# Recognition of the MftR C-terminal domain-containing protein by a helical minibinder

The target is the MftR C-terminal domain-containing protein from *Terrabacter aerolatus*.

Target sequence: MSRRTFFRYYDSKEELVLERLLESGEAVVEAIRARPADESAWTALRGALDAIVTLQETHAERSRPLQLMLQTETVLRSTVTEQHRRWLEALSPLVGERMPRRRGHRGPDVRAAALTSSALACLEIAQATWAADPSVRLAPLLDELMGAVSPLD

Starting minibinder: SEDIKEEVEDLILEVADVLLNPDSPDFRENPEEILEKVKELLKEAERQPDSPDIRKMKATLKFLYEVVKNSL

Predicted complex (target, then binder):
Amino acid sequence: MSRRTFFRYYDSKEELVLERLLESGEAVVEAIRARPADESAWTALRGALDAIVTLQETHAERSRPLQLMLQTETVLRSTVTEQHRRWLEALSPLVGERMPRRRGHRGPDVRAAALTSSALACLEIAQATWAADPSVRLAPLLDELMGAVSPLD
Amino acid sequence: SEDIKEEVEDLILEVADVLLNPDSPDFRENPEEILEKVKELLKEAERQPDSPDIRKMKATLKFLYEVVKNSL
Repeated sequence: MSRRTFFRYYDSKEELVLERLLESGEAVVEAIRARPADESAWTALRGALDAIVTLQETHAERSRPLQLMLQTETVLRSTVTEQHRRWLEALSPLVGERMPRRRGHRGPDVRAAALTSSALACLEIAQATWAADPSVRLAPLLDELMGAVSPLD
Repeated sequence: SEDIKEEVEDLILEVADVLLNPDSPDFRENPEEILEKVKELLKEAERQPDSPDIRKMKATLKFLYEVVKNSL
């Protein structure tokens, strides 16, 4: 499908940007599946986020301005919110597989959602700080923030 | 006006697409065309009555100019 034909099928430019943002999240989902089975949920989350962190640092010249736009422009706010919602939805079940089973519990594991939400919040704060300050390195800052919430091994 | 706001918002989305897909952006405008749009919108914003919204749009347009210029 050509770029022109593909573009014609989107309802809005916002949906096109959302689709592009979600493509990068697929790598995080794939990465957490590949983490060693004996890693805790928190450590596996940190490891999986390297799929994004490494890419952003490698291409900082375009990733920093993009990150600043995603965090400051009102036109992008609902898109970013939907991206985070979709990430939480995709990652939480995989996080839950690394946590002790709750006897008699059925349905979504809110502990997994809490851990996933916490990791994404750390990432968001790290990305904002990194994007605003060229002297900041993203991966060490993410290690520091997630380590403040719970020990990384 | 509402027309300038929509044009600035479209430009933000176009620049985001370019930054996300530098090799194959879905929007066709090259960096020179984007820079010309930024310049025209800045001139239009300068004709508008000063307001918090207009000042924010000018700041955004100046930011977009620098992003596209440095991404050439």

Every structure and every outcome described here was computed, not measured; whether any of these designs binds in reality is unknown.

## E9I/D10E/L19M/S24N

Three of these swaps fell on the binder's first helix. There, E9 lay against the target's V75, D10 formed a salt bridge with the target's K13, and L19 packed on R62, P65 and L66 while its backbone hydrogen-bonded to R62. The fourth, S24N, was in a loop that made no steady contact. Entered as E9I/D10E/L19M/S24N, the variant was predicted to underperform the current lead, the starting design, by a wide margin, so the lead was kept. The model gave no trustworthy placement for the variant, leaving no new contacts to read. D10E preserved the negative charge facing K13, so a lost charge there is an unlikely explanation; the four swaps cannot be separated further.

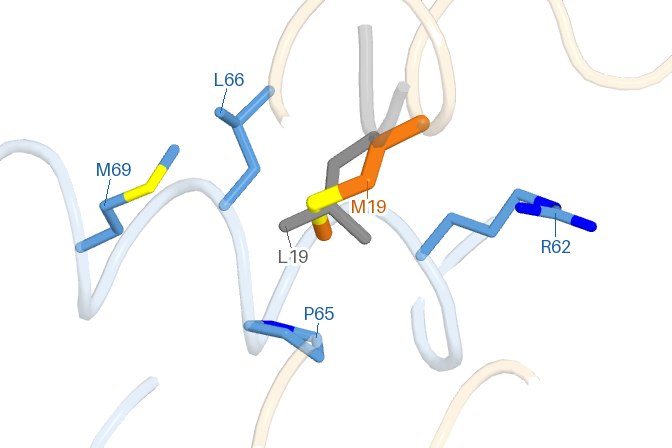
Close-up of L19M, with the old side chain gray, the new one orange, and the target's R62, P65, L66 and M69 blue. Each close-up shows one of several predicted models, with close polar atoms joined by dashes; the discussion ignores those that don't recur across predictions.

## L13Q/K56P

Binder L13, on the first helix, packed on the target's K13, E14 and V75. K56, on the third helix, made only slight contact with T74. Carrying L13Q/K56P, the modelled complex appeared far less stable than the current lead, which stayed in place. No reliable pose emerged. Glutamine is polar and uncharged, probably a poor partner for V75, but K56P also put a proline into a helix, where it fits badly. Either swap could have done the damage.

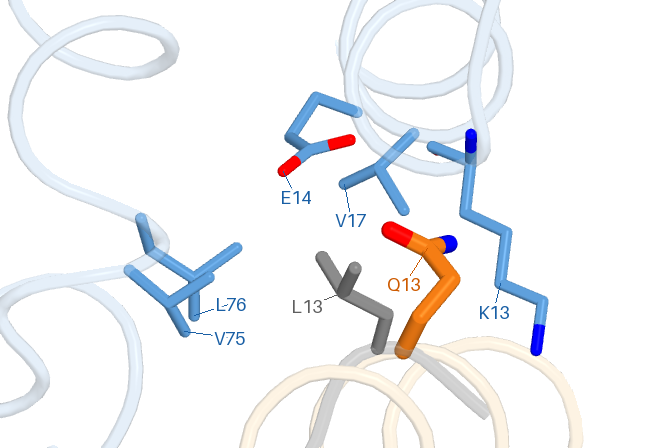
Close-up of L13Q near the target's K13, E14, V17, V75 and L76, with the variant laid onto the earlier design's pose.

## P25D/V67Y

P25 sat in the loop after the first helix and touched nothing steadily. V67, on the third helix, packed on the target's P65. The P25D/V67Y variant was expected to show much weaker binding than the current lead, and it was not carried forward. Y67 still packed on P65 and D25 remained without a partner, but the binder shifted. Two neighbouring loop contacts disappeared: the salt bridge from binder D26 to the target's R20, and the packing of binder F27 on K13. The bulkier tyrosine may have forced the shift, though P25D cannot be ruled out.

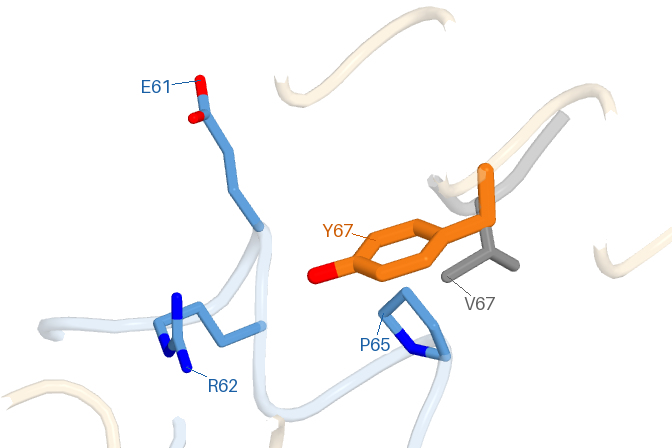
Close-up of V67Y beside the target's E61, R62 and P65.

## E14R/L19N/T60Y/L64V

On the first helix, binder E14 formed a salt bridge with the target's K13, and L19 packed on R62, P65 and L66. On the third, T60 hydrogen-bonded to E73 and L64 packed on M69. With E14R/L19N/T60Y/L64V, engagement with the target was predicted to fade severely, and the current lead stood. The model could not place this variant with confidence. E14R set a positive charge where a negative one had met K13, so repulsion is a likely contributor, but three other contact positions changed with it.

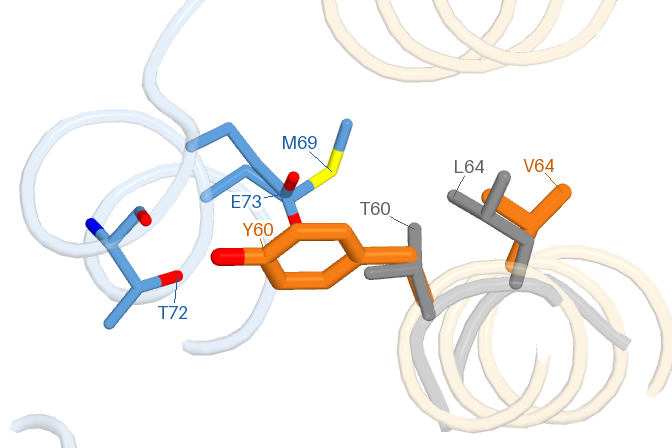
Close-up of T60Y and L64V near the target's M69, T72 and E73, with the variant laid onto the earlier design's pose.

## P22M/S24N/F27L/R28V

All four swaps lay in the loop following the first helix. P22 packed on the target's R62, and F27 packed on K13 and L16; S24 and R28 had no steady partner. According to the structural model, P22M/S24N/F27L/R28V sharply decreased binding to the target, leaving the current lead unchanged. No dependable pose was returned. F27L replaced an aromatic ring with a smaller side chain, which may have weakened the cover over K13 and L16, but the set does not isolate that swap.

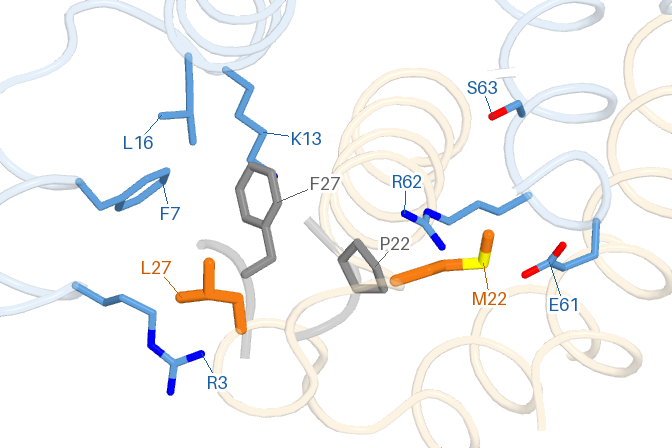
Close-up of P22M and F27L near the target's R3, F7, K13, L16, E61, R62 and S63, with the variant laid onto the earlier design's pose.

## E9N/V67L

E9, on the first helix, packed on the target's V75, and V67, on the third, packed on P65. Tagged E9N/V67L, the binder was predicted to bind the target about as before, and the current lead was retained. N9 still met V75 and L67 still met P65, while nearby F63 lost its contact with L68. The charge of E9 had no opposite charge to pair with here, which probably explains why a neutral side chain could stand in for it.

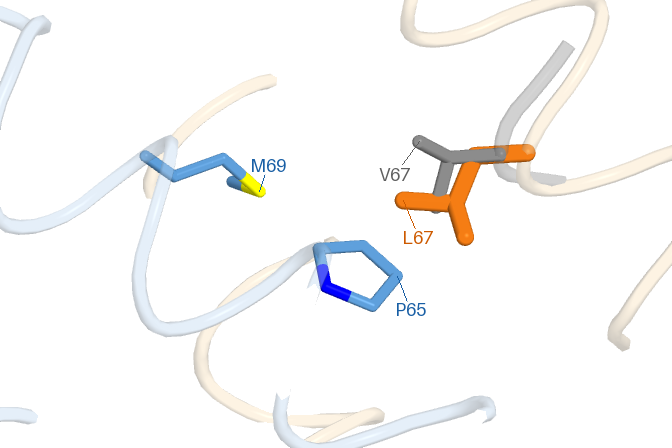
Close-up of V67L beside the target's P65 and M69.

## E9F/A16G/P25M/D26R

This variant returned to E9, which packed on the target's V75. It also changed A16, which lightly brushed L66 and M69; P25, which had no steady contact; and D26, whose salt bridge reached the target's R20. Entered as E9F/A16G/P25M/D26R, it was predicted to fall far short of the current lead, and the lead was kept. Its placement was too uncertain to interpret. D26R would have set two positive charges against each other at R20, a plausible cost, although any of the other swaps may have contributed.

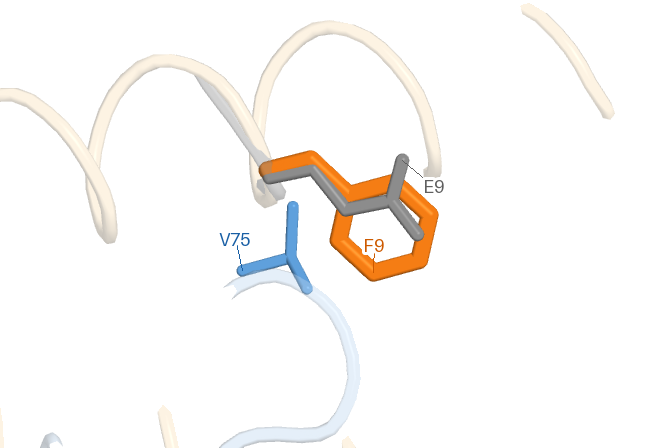
Close-up of E9F beside the target's V75, with the variant laid onto the earlier design's pose.

## L20E/P25A/F27R/F63Y

L20, at the end of the first helix, packed on the target's R20, L21 and L66. F27 packed on K13 and L16, and F63, on the third helix, on P65, L68 and M69. P25 again touched nothing steadily. Carrying L20E/P25A/F27R/F63Y, the modelled complex looked far less stable than the current lead, which was not replaced. No credible pose was found. A charged glutamate is probably ill-suited to L21 and L66, but F27R and F63Y altered contact residues too, so the blame stays shared.

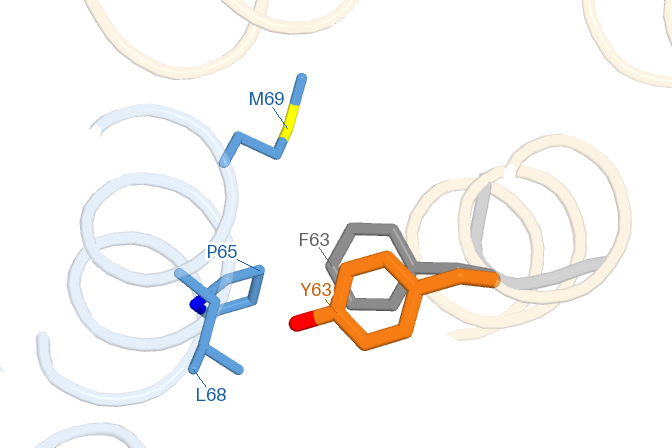
Close-up of F63Y near the target's P65, L68 and M69, with the variant laid onto the earlier design's pose.

## I12T/A16G/P25I/V67P

I12, on the first helix, packed on the target's E73, V75 and L76. A16 lightly touched L66 and M69, P25 had no steady partner, and V67 packed on P65 from the third helix. The I12T/A16G/P25I/V67P variant was expected to bind far more weakly than the current lead, which remained. Yet most contacts survived: T12 exchanged L76 for M69, G16 and P67 kept their neighbours, and only the packing of binder L64 on M69 was lost elsewhere. These contacts do not account for so large a fall. Glycine and proline both tend to disfavour helices, which may be part of the answer.

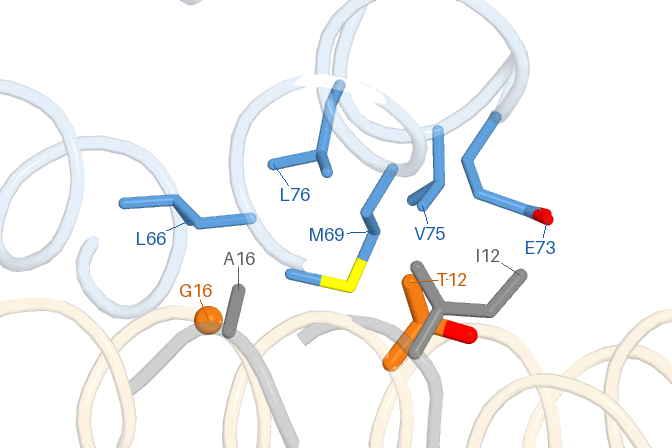
Close-up of I12T and A16G near the target's L66, M69, E73, V75 and L76.

## I12L/L13T/P22N/F27K

I12 packed on the target's E73, V75 and L76, and its neighbour L13 on K13, E14 and V75. In the loop, P22 met R62 and F27 met K13 and L16. With I12L/L13T/P22N/F27K, the binder's engagement was predicted to fade drastically, and the current lead held its place. The model offered no pose worth reading. F27K would have brought a positive charge towards the target's K13, a likely source of repulsion, but all four swaps struck contact residues and none can be singled out.

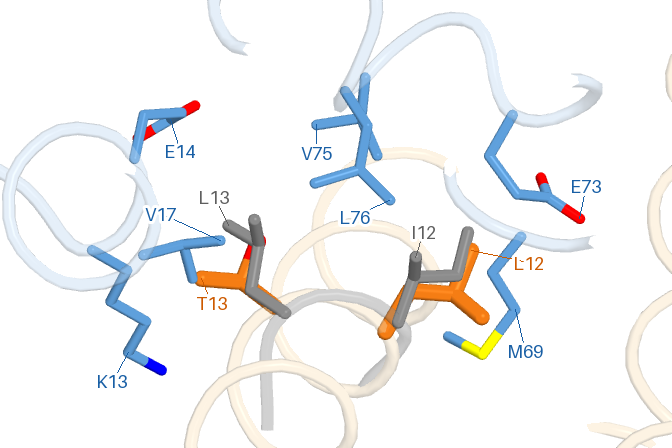
Close-up of I12L and L13T near the target's K13, E14, V17, M69, E73, V75 and L76, with the variant laid onto the earlier design's pose.

## D17A/N21K/D50S/S71N

N21, just past the first helix, packed on the target's R20. The other three positions had no steady contact: D17 on the first helix, D50 in a loop and S71 on the third helix. According to the structural model, D17A/N21K/D50S/S71N increased binding to the target, and the variant became the current lead. A17 now packed on L16, with its backbone hydrogen-bonding to R20. K21 kept R20 and added a salt bridge with the target's E23, while N71 packed on R62 and S50 stayed free. Binder D10 and E14 both gained salt bridges with R3. In exchange, L19 lost R62 and P65, and D26 lost its salt bridge with R20. The new charge pairs probably helped, but the gain belongs to the set.

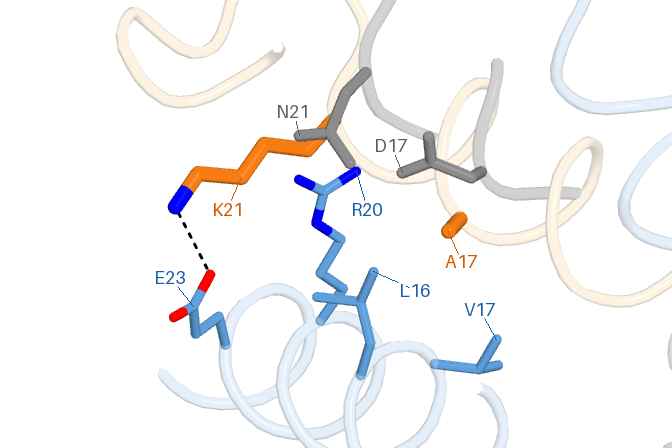
Close-up of D17A and N21K near the target's L16, V17, R20 and E23.

## D10N/E14Y/L19A/L20I

In the new lead, binder D10 and E14 each formed salt bridges with the target's R3 and K13. L19 packed on L66, and L20 on R20, L21 and L66. Tagged D10N/E14Y/L19A/L20I, the binder was predicted to bind the target far less readily, and the swaps were dropped. No firm pose resulted. D10N and E14Y together removed both negative charges facing R3 and K13, a likely loss, though L19A and L20I disturbed the greasy contacts at the same time.

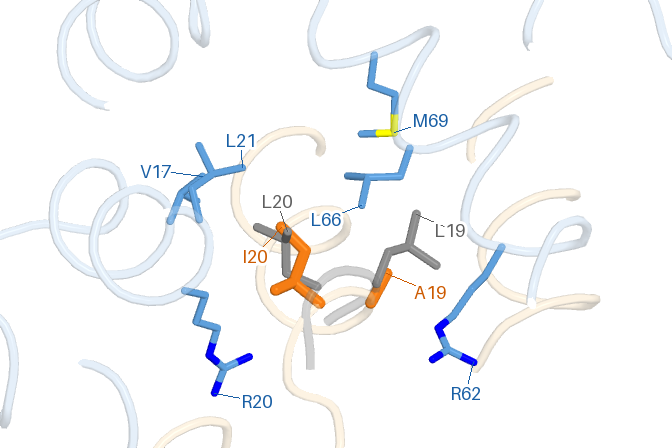
Close-up of L19A and L20I near the target's V17, R20, L21, R62, L66 and M69, with the variant laid onto the earlier design's pose.

## L20M/R28K

L20 packed on the target's R20, L21 and L66, and R28, in the loop, packed on M1. Entered as L20M/R28K, the variant was predicted to match the current lead closely and did not displace it. M20 kept all three partners and added V17, whereas K28 lost M1. The backbone of binder L19 regained its hydrogen bond to R62, and E14 lost its salt bridge with R3. Methionine is also nonpolar and of similar size, which probably explains why it was tolerated.

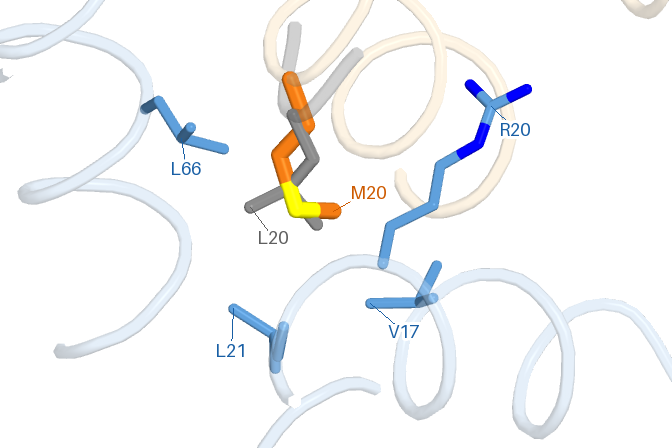
Close-up of L20M near the target's V17, R20, L21 and L66.

## F27N/R28E

In the current lead, F27 only grazed the target's R20, while its loop neighbour R28 packed on M1. Carrying F27N/R28E, the modelled complex appeared more stable than the current lead and took its place. N27 formed a hydrogen bond with R20, and E28 came lightly into contact with K13. The L19 backbone bond to R62 returned and the bridge from binder E14 to R3 was lost, just as with L20M/R28K, which had brought no gain; those changes are therefore unlikely to be the cause. A polar side chain at R20 and a negative one near K13 suit the charges there, but the two swaps were not tested apart.

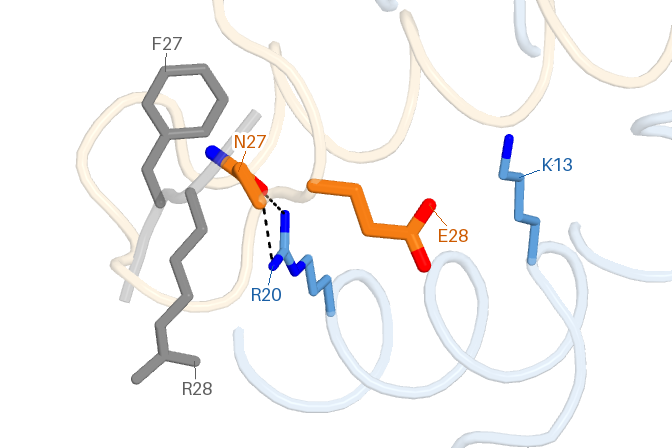
Close-up of F27N and R28E near the target's K13 and R20, with the old binder laid onto the new pose.

## E9N/T60S/L64M/V67T

E9 packed on the target's V75. On the third helix, T60 lightly touched E73, L64 packed on M69 and V67 packed on P65. The E9N/T60S/L64M/V67T variant was expected to show stronger binding than the current lead, and it was carried forward. S60 hydrogen-bonded to E73, while N9, M64 and T67 kept the partners of the residues they replaced; L13 lost its contact with L76. The smaller serine may have met E73 more easily, but the improvement cannot be assigned to any one swap.

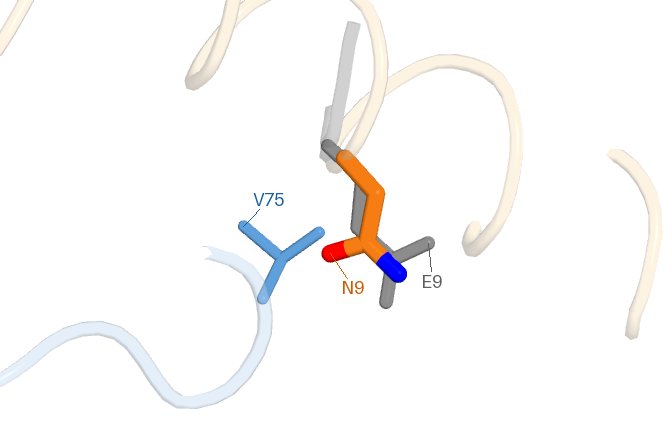
Close-up of E9N beside the target's V75.

## N9Q/L13F/P25I/E28K

N9 packed on the target's V75, L13 on K13, E14 and V75, and E28 formed salt bridges with R3 and K13. P25 was still without a steady contact. With N9Q/L13F/P25I/E28K, engagement was predicted to remain steady, so the current lead was kept. Q9 held V75, and F13 added V17 and L76 to its earlier partners. K28 had no steady contact, binder E14 lost its bridge to K13, and A16 lost L76. The larger aromatic surface of F13 may have offset the lost charge pairs.

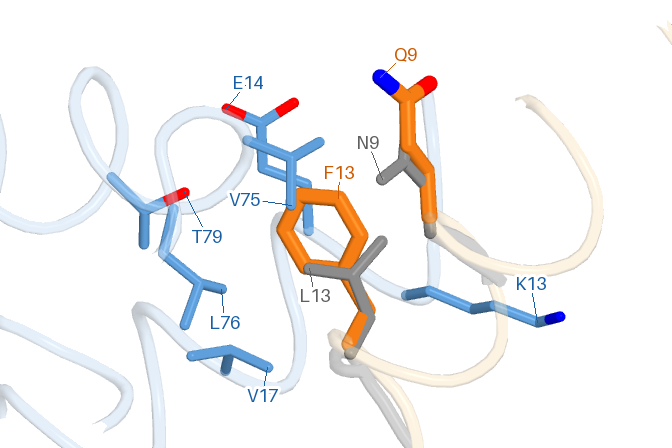
Close-up of N9Q and L13F near the target's K13, E14, V17, V75, L76 and T79.

## L13K/L20M

L13 packed on the target's K13, E14 and V75, and L20 on R20, L21 and L66. According to the structural model, L13K/L20M left binding to the target essentially unaffected, and the current lead stayed. Binder K13 gave up V75 but formed a salt bridge with the target's E14, while M20 again added V17. A17 gained R20, A16 lost L76, and binder E14 lost its bridge to the target's K13. The new charge pair probably compensated for some of these losses.

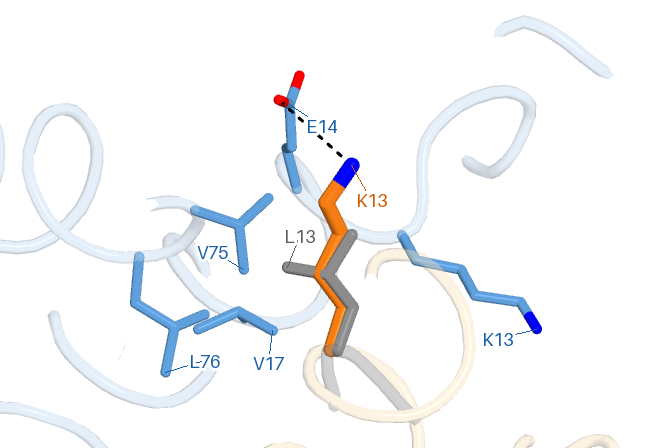
Close-up of L13K near the target's K13, E14, V17, V75 and L76.

## D10L/N27D

D10, on the first helix, packed on the target's K13 and formed a salt bridge with it; N27, in the loop, hydrogen-bonded to R20. Tagged D10L/N27D, the binder was predicted to bind the target far less readily, and the current lead was retained. It settled in a different pose, with L10 packed on H59 and R62 and D27 touching nothing steadily. Losing the negative charge that met K13 may have helped release the original arrangement, though N27D changed a contact as well.

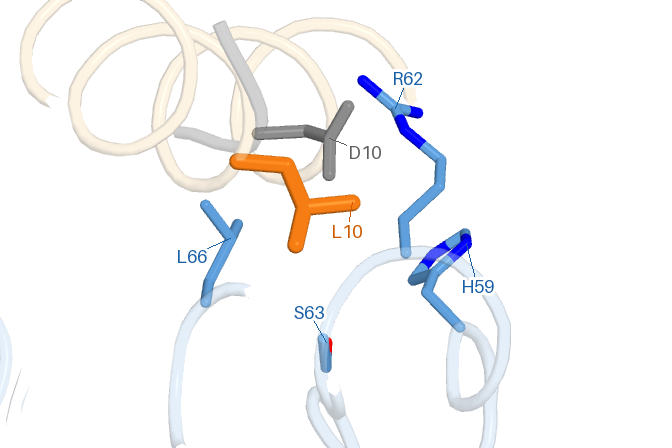
Close-up of D10L near the target's H59, R62, S63 and L66, with the old binder laid onto the new pose.

## The overall best design

The best design combined D17A/N21K/D50S/S71N, F27N/R28E and E9N/T60S/L64M/V67T. It was predicted to bind far better than the starting design.

Final sequence: SEDIKEEVNDLILEVAAVLLKPDSPDNEENPEEILEKVKELLKEAERQPSSPDIRKMKASLKFMYETVKNNL

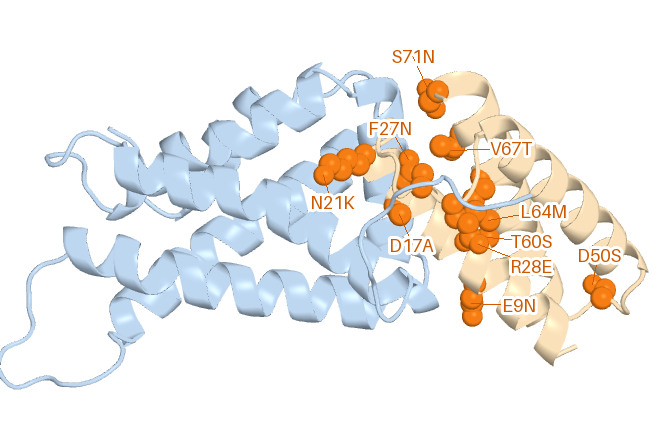
The whole final complex, with the target pale blue, the binder pale orange, and the side chains that differ from the start shown as orange spheres.

## What this target wants from a binder

The predictions favor a first helix that presents negative charge to the target's K13 and nonpolar surface to its neighbours. Binder D10 and E14 supply the charge, and every set that replaced either one fell far behind. Even the charge-preserving D10E did so, in mixed company. Position 28 is more forgiving: glutamate arrived with a gain, yet lysine later held level.

I12 covers V75 and L76, and both sets that changed it failed. Position 13 accepted leucine, phenylalanine or lysine, the last pairing with the target's E14; glutamine and threonine appeared only in failing sets. L19 and L20 serve R62 and L66. Methionine was tolerated at 20 but not, in its one mixed test, at 19. Position 9 needs no charge: asparagine and glutamine kept V75, while isoleucine and phenylalanine came with failures.

Around the target's R20 and E23, the favored features are a small A17, a lysine at 21 and a polar, uncharged N27. On the third helix, F63 spans P65, L68 and M69, serine at 60 reaches E73, and methionine at 64 keeps M69. Position 67 accepted leucine or threonine against P65, but not, in combination, tyrosine or proline.

The patterns best avoided are positive charge at position 14, an acid at position 20, and glycine or proline within the helices. Because swaps were always made together, these remain leanings of the predictions, not proven rules for single residues.